# Antibody design against a Treponema Cro/C1-type HTH protein

Our target is a Cro/C1-type HTH DNA-binding domain-containing protein from Treponema.

Here is its sequence: MKMKSCTRNNYSEFIEFEIQDVVSKNVKRCVAQSGYTAEELSYRTNLSVATINRLKAGQNLSFHSLSALADALGKDWRVFFA

And here is the starting antibody Fv: VH: QVQLVQSGAEVKKPGASVKVSCKGSGYTFSKYVYHWVRQAPGQRLEWIGEILASYGETKYNQKFKGRVTLTVDISASTAYMELSSLRSEDTAVYYCARSLSPDDPTTLGIWGQGTLVTVSS VL: DVVMTQSPLSLPVTPGEPASISCRSSQSLVINPDDLYLNWYLQKPGQSPQLLIYGISNRASGVPDRFSGSGSGTDFTLKISRVEAEDVGVYYCMQTLQVPRTFGQGTKVEIK

A model of the two together, with the target as the first chain:
Amino acid sequence: MKMKSCTRNNYSEFIEFEIQDVVSKNVKRCVAQSGYTAEELSYRTNLSVATINRLKAGQNLSFHSLSALADALGKDWRVFFA
Amino acid sequence: QVQLVQSGAEVKKPGASVKVSCKGSGYTFSKYVYHWVRQAPGQRLEWIGEILASYGETKYNQKFKGRVTLTVDISASTAYMELSSLRSEDTAVYYCARSLSPDDPTTLGIWGQGTLVTVSS
Amino acid sequence: DVVMTQSPLSLPVTPGEPASISCRSSQSLVINPDDLYLNWYLQKPGQSPQLLIYGISNRASGVPDRFSGSGSGTDFTLKISRVEAEDVGVYYCMQTLQVPRTFGQGTKVEIK
Repeated sequence: MKMKSCTRNNYSEFIEFEIQDVVSKNVKRCVAQSGYTAEELSYRTNLSVATINRLKAGQNLSFHSLSALADALGKDWRVFFA
Repeated sequence: QVQLVQSGAEVKKPGASVKVSCKGSGYTFSKYVYHWVRQAPGQRLEWIGEILASYGETKYNQKFKGRVTLTVDISASTAYMELSSLRSEDTAVYYCARSLSPDDPTTLGIWGQGTLVTVSS
Repeated sequence: DVVMTQSPLSLPVTPGEPASISCRSSQSLVINPDDLYLNWYLQKPGQSPQLLIYGISNRASGVPDRFSGSGSGTDFTLKISRVEAEDVGVYYCMQTLQVPRTFGQGTKVEIK
């Protein structure tokens, strides 16, 4: 996604897409480093495999989901946004 | 045919231990979570704990405070629940249940037939 | 622990009429669209419990469409659009958001 002009609607959509991309890349990296399967992460986080996959895509973000994933991975939540 | 078959009824004295088995068939045993739930006469269902078969990782109801141990034997396709230091109030039917799918570890999709454990002096 | 409270505890019904069972949780059971931590089970007389509804509103395989689940937050409802004789038994709601997993008291449905 490329930067567009700073209108309120365009800027908001651009930022959301960038946040999704950043979170997606960082979550995928942390999950890969962990060696856990999607099923084990689902069990450890108490989240569905569907939610684990959406987090890996930078979607369905919530305080609960991110905190559960950070705890299961033994990571500081800030790494997902780095 | 997907099913869970539990070991037979047990009569125990207070202070003893009981180990209930739960054999799964008709599916790949190691892909699922196994839950244990009990029901004392006339009472509600009570969750005891769960075990992820592939890793042996457990979660327990703290009410049982170290009296319960969940294990699996993947090669035998069997989950076990051992409850120690039995009391009369542990008299109940004990159920095992398998998770609905590997993708949903906490929905109890398939249930065993139940095992009556009676604790009496 | 999350406390689950069902109402009514006893529900005598006339065959062919609708029935409704309420379940209230002490905490919200909805995290996101894919993580809905409320299930319903039916225990028919002399049988093991069986799954009816999972994730608030999804019918388990083989469950007739006269059963429906709804709700959000802390308030959940199981409805039977037209009760049949085979629907007698004790209905339990169950939360799976936290350990320990907890059940409601049960609602006994019986033919009057």

Every structure and binding outcome here is a computed prediction, and none is measured.

## The light chain beside target N46

We begin with light-chain Y37T in CDR-L1, numbering sequentially along each chain. The tyrosine rests against target N46 and hydrogen-bonds to its backbone. Here's the takeaway for Y37T: predicted binding deteriorates. Threonine makes no lasting contact with the target, probably because it is too short to reach. The starting design remains the current lead.

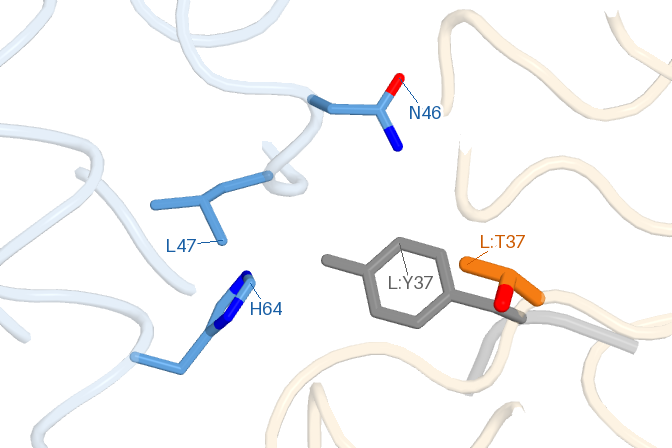
Light-chain Y37T, with the old side chain in gray, the new one in orange, and target N46, L47 and H64 in blue. Each close-up shows one of several predicted models, with close polar atoms joined by dashes; the text counts only contacts that most of the models share.

Now take light-chain Y37R, which replaces that same ring against target N46 with a long, charged side chain. It seems from the prediction that this variant binds far less strongly than the current lead. No reliable bound arrangement emerges, so we have no contacts to explain the drop. The tyrosine stays.

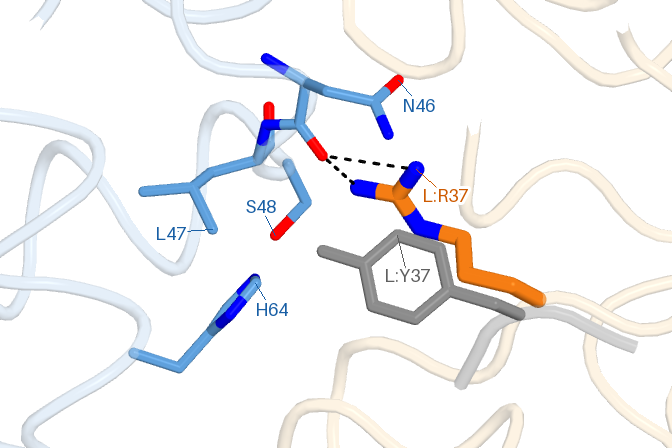
Light-chain Y37R with target N46, L47, S48 and H64.

## The heavy chain around target Y43 and N46

Heavy-chain E50Y sits in CDR-H2, where the glutamate lies against target Y43 and hydrogen-bonds to it through its own backbone. When E50Y is introduced into the current lead, predicted binding declines. The new ring only grazes Y43, while heavy-chain E57 and K59 both lose hydrogen bonds to that residue. Its bulk may push the neighbors out of position, and we keep the glutamate.

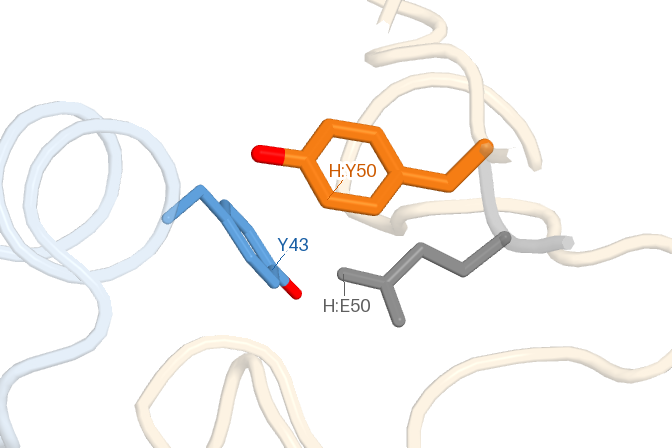
Heavy-chain E50Y with target Y43.

In CDR-H3, heavy-chain T106R replaces a threonine that just brushes target N46. The takeaway here: predicted binding improves. Arginine lies along N46 and hydrogen-bonds to the backbones of target S42 and L47, as well as the S42 side chain. Meanwhile, light-chain N32 switches its hydrogen bond from target T51 to S65. The likely advantage is reach, since arginine carries several hydrogen-bond donors at the end of a long arm. This variant becomes the current lead.

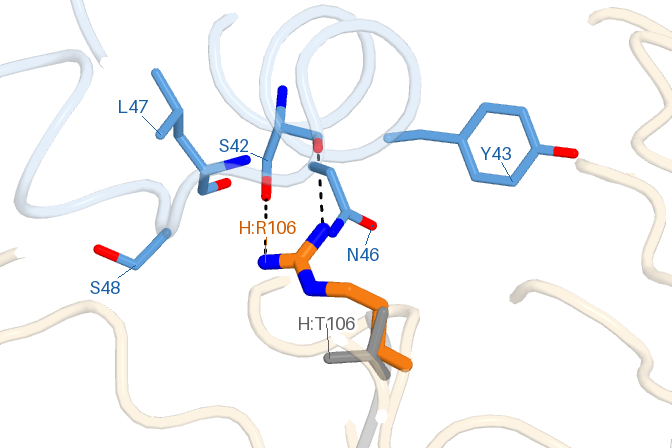
Heavy-chain T106R with target S42, Y43, N46, L47 and S48.

Heavy-chain V33I adds one carbon to a CDR-H1 side chain that sits against target Y43. This variant seems, as modelled, to bind less strongly than the current lead. Isoleucine still touches Y43, but heavy-chain R106 loses its bond to the target S42 side chain, and light-chain D35 no longer packs against target T51. Perhaps there is little spare room beside Y43. We keep valine.

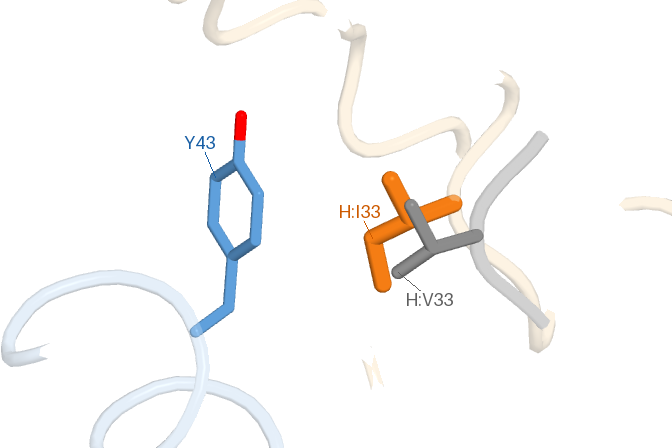
Heavy-chain V33I beside target Y43.

## The loops facing target H64, E40, Y43 and N46

Light-chain I31Y puts an aromatic ring in CDR-L1, where isoleucine leans on target H64. When it enters the current lead, predicted binding holds steady. Tyrosine keeps that contact, and hydrogen bonds shuffle around it. Light-chain Y37 gains one to H64, for instance, while heavy-chain R106 trades its bonds to target S42 for one to the N46 backbone. Gains and losses plausibly cancel, and we leave the mutation behind.

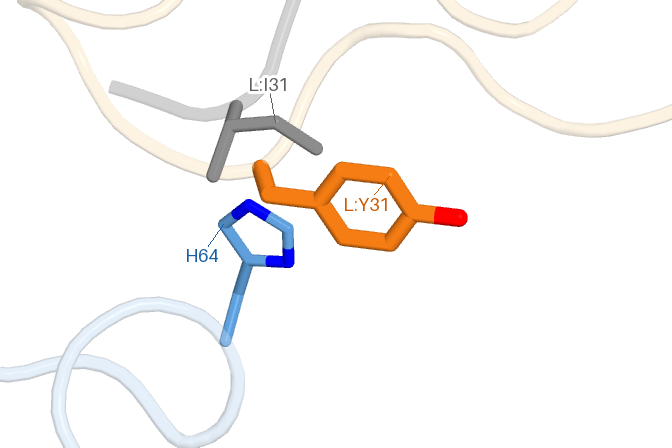
Light-chain I31Y with target H64.

Back in CDR-H2, consider heavy-chain E57W. The glutamate touches target Y43 and R44, with a hydrogen bond from its backbone to the first and a salt bridge to the second. Here's the takeaway: computed binding stays about level. Tryptophan retains the backbone bond and spreads across target Y36, E40, Y43 and R44. That wider contact may simply offset the lost salt bridge. The current lead is unchanged.

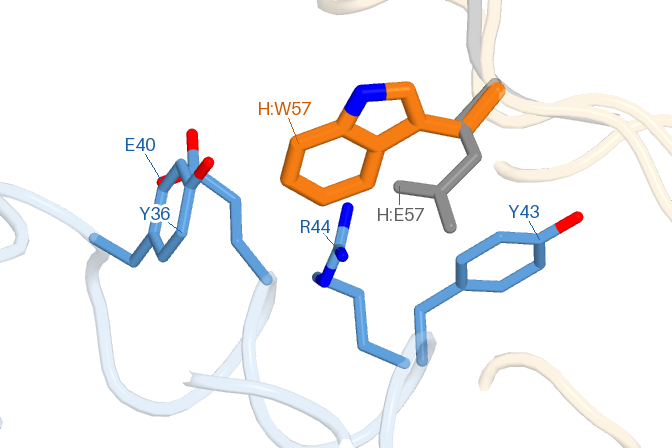
Heavy-chain E57W with target Y36, E40, Y43 and R44.

Light-chain R101Y changes a CDR-L3 arginine that hydrogen-bonds to target N46. It seems that this variant binds less strongly than the current lead, going by the prediction. Tyrosine finds no stable partner on the target, and heavy-chain R106 loses its bonds to target S42 and L47. So light-chain R101, which we retain, may help position this stretch of the target for both chains.

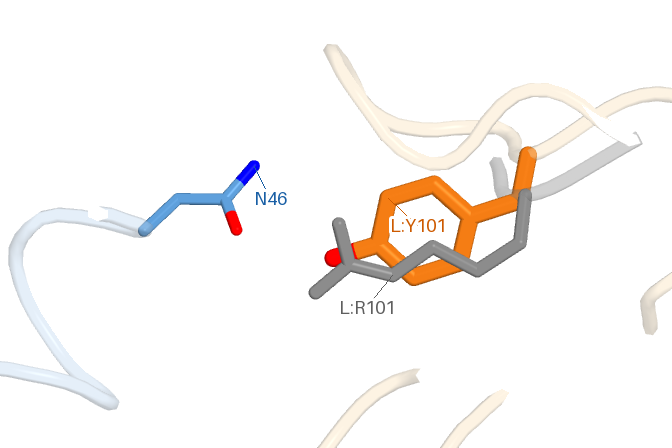
Light-chain R101Y with target N46.

Heavy-chain Y55W enlarges a CDR-H2 ring that, in the current lead, rests on target Y36. With this mutation in place, predicted binding is about the same. Tryptophan touches both Y36 and target E40, and hydrogen-bonds to the latter. Tyrosine makes such a bond in the starting design, so the larger ring probably offers little that is new. We don't carry it forward.

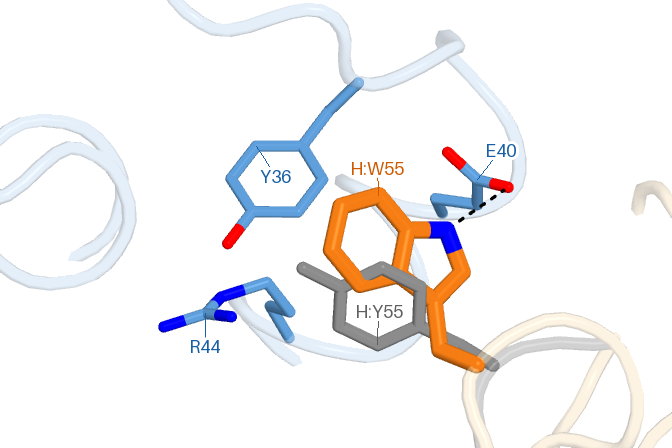
Heavy-chain Y55W with target Y36, E40 and R44.

In the same loop, heavy-chain L52V shortens a side chain that presses against target Y43. Our takeaway for L52V: modelled binding deteriorates. Valine still reaches Y43, and heavy-chain E50 and R106 each gain a hydrogen bond. However, heavy-chain E57 loses its backbone bond to Y43, and R106 lets go of the target S42 side chain. Leucine may seat the Y43 ring better, and it stays.

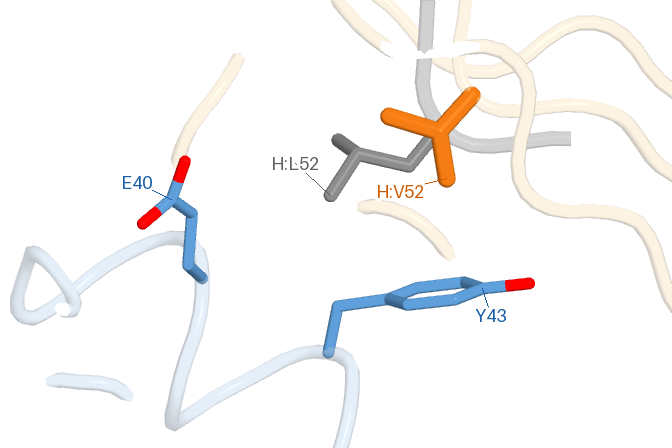
Heavy-chain L52V with target E40 and Y43.

## CDR-L1, CDR-L2 and CDR-H2

We return to light-chain Y37R, now with heavy-chain R106 present. The tyrosine still lies against target N46 and bonds to its backbone. In the prediction, this variant appears to bind less strongly than the current lead. Arginine keeps both contacts and adds a bond to the N46 side chain, but light-chain T96 loses its backbone bond to N46. Taken with the threonine variant, this suggests that the position depends on the ring's shape as well as its hydrogen bond. We keep tyrosine.

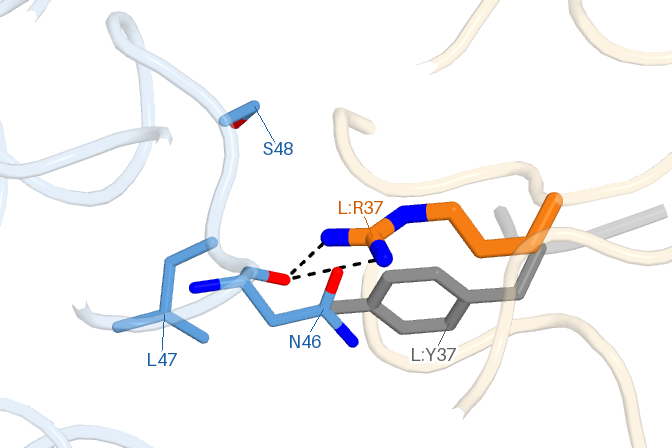
Light-chain Y37R with target N46, L47 and S48.

Light-chain I31L swaps the isoleucine against target H64 for its isomer. When I31L is introduced into the current lead, predicted binding improves. Leucine touches the same histidine, and light-chain D35 loses its packing against target T51, so the contacts don't explain the gain. Leucine's branching may just fit better than isoleucine or tyrosine does. The current lead now carries light-chain I31L along with heavy-chain T106R.

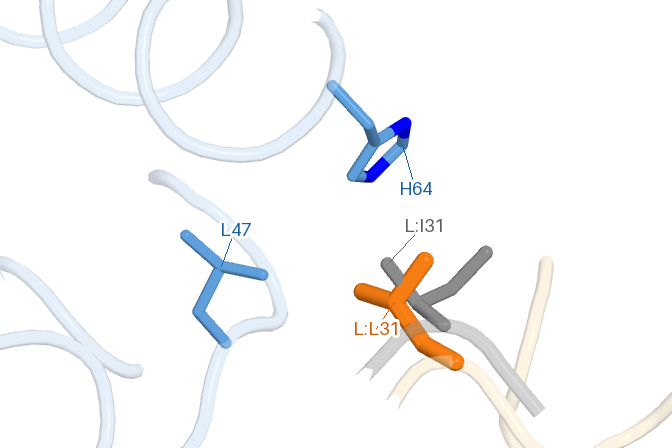
Light-chain I31L with target L47 and H64.

Light-chain A60Y takes us to CDR-L2, where the alanine has no consistent contact with the target. The takeaway for A60Y: predicted binding holds steady. Tyrosine makes no such contact either, presumably because the position is too far away. We stay with alanine.

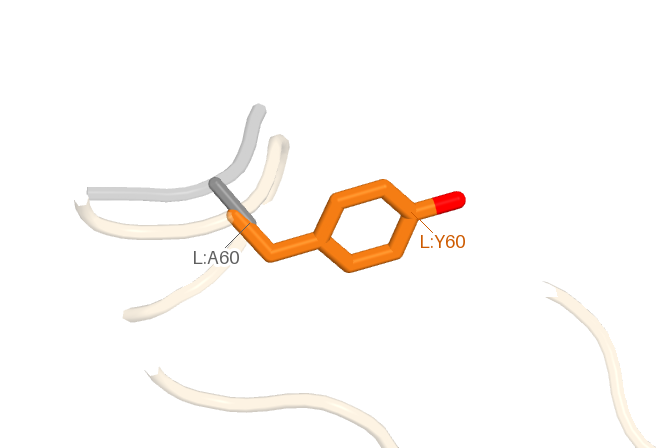
Light-chain A60Y, with no target residue near enough to show.

Next is heavy-chain Y55R in CDR-H2. In the current lead, this tyrosine touches target Y36 and E40 and hydrogen-bonds to E40. It seems that this variant binds more strongly, as modelled. Arginine still touches both residues, forms a salt bridge with E40 and hydrogen-bonds to the backbone of target G35, although heavy-chain E57 stops packing against target Y43. Since tryptophan brings no gain here, charge and the extra bond are likelier explanations than size. This variant becomes the current lead.

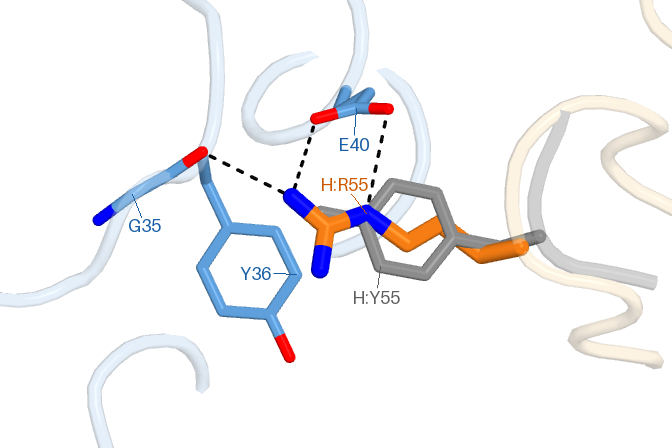
Heavy-chain Y55R with target G35, Y36 and E40.

Light-chain D35S changes a CDR-L1 aspartate that lies against target L47 and hydrogen-bonds to target T51 and to both the backbone and side chain of target S48. When we introduce it, predicted binding declines. Serine holds none of these contacts, probably because it is shorter and lacks the carboxylate. Light-chain D34 picks up bonds to S48 and T51 while losing its backbone bond to S48, which apparently doesn't compensate. The aspartate stays.

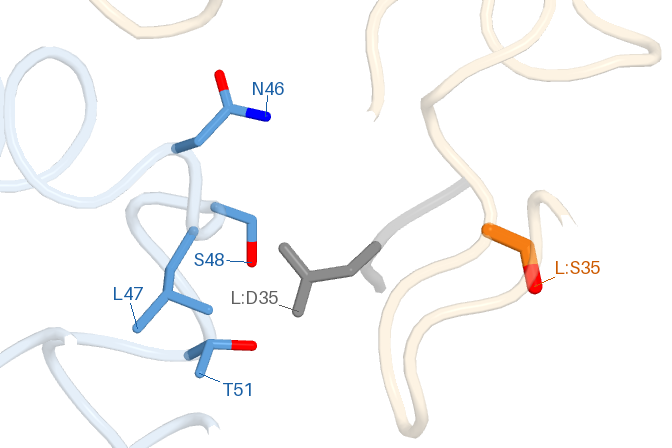
Light-chain D35S with target N46, L47, S48 and T51.

## The whole interface

The best design overall combines heavy-chain Y55R/T106R with light-chain I31L, and it is predicted to bind far better than the starting antibody.

Here is its sequence: VH: QVQLVQSGAEVKKPGASVKVSCKGSGYTFSKYVYHWVRQAPGQRLEWIGEILASRGETKYNQKFKGRVTLTVDISASTAYMELSSLRSEDTAVYYCARSLSPDDPRTLGIWGQGTLVTVSS VL: DVVMTQSPLSLPVTPGEPASISCRSSQSLVLNPDDLYLNWYLQKPGQSPQLLIYGISNRASGVPDRFSGSGSGTDFTLKISRVEAEDVGVYYCMQTLQVPRTFGQGTKVEIK

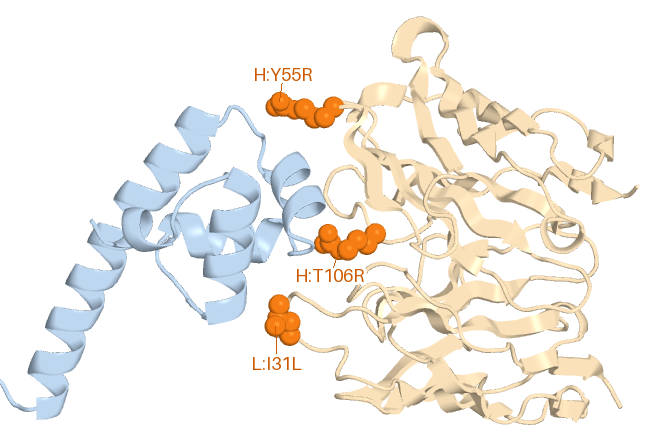
The final complex, with the target in pale blue, the antibody in pale orange, and the side chains that differ from the start as orange spheres.

So what does this target want? The predictions favor long hydrogen-bond donors where they can reach the target's backbone. That means arginine at heavy-chain 106, facing target S42 and L47, and at heavy-chain 55, where it bonds to target G35 and pairs with E40.

Around target Y43, they favor the existing fit of heavy-chain V33, E50 and L52, with K59 and P105 also in contact. Heavy-chain 57 accepts either glutamate's salt bridge or tryptophan's broad surface.

On the light chain, they favor the ring of Y37 and the donor group of R101 at target N46, the carboxylate of D35 at target S48 and T51, and leucine at position 31 against target H64.

The predictions argue against enlarging heavy-chain V33 or E50, shortening heavy-chain L52, and stripping hydrogen bonds from the target's N46–S48 loop. Larger aromatic side chains bring no predicted gain wherever they are tried. And arginine is favored only in the right setting: at light-chain 37, keep the tyrosine.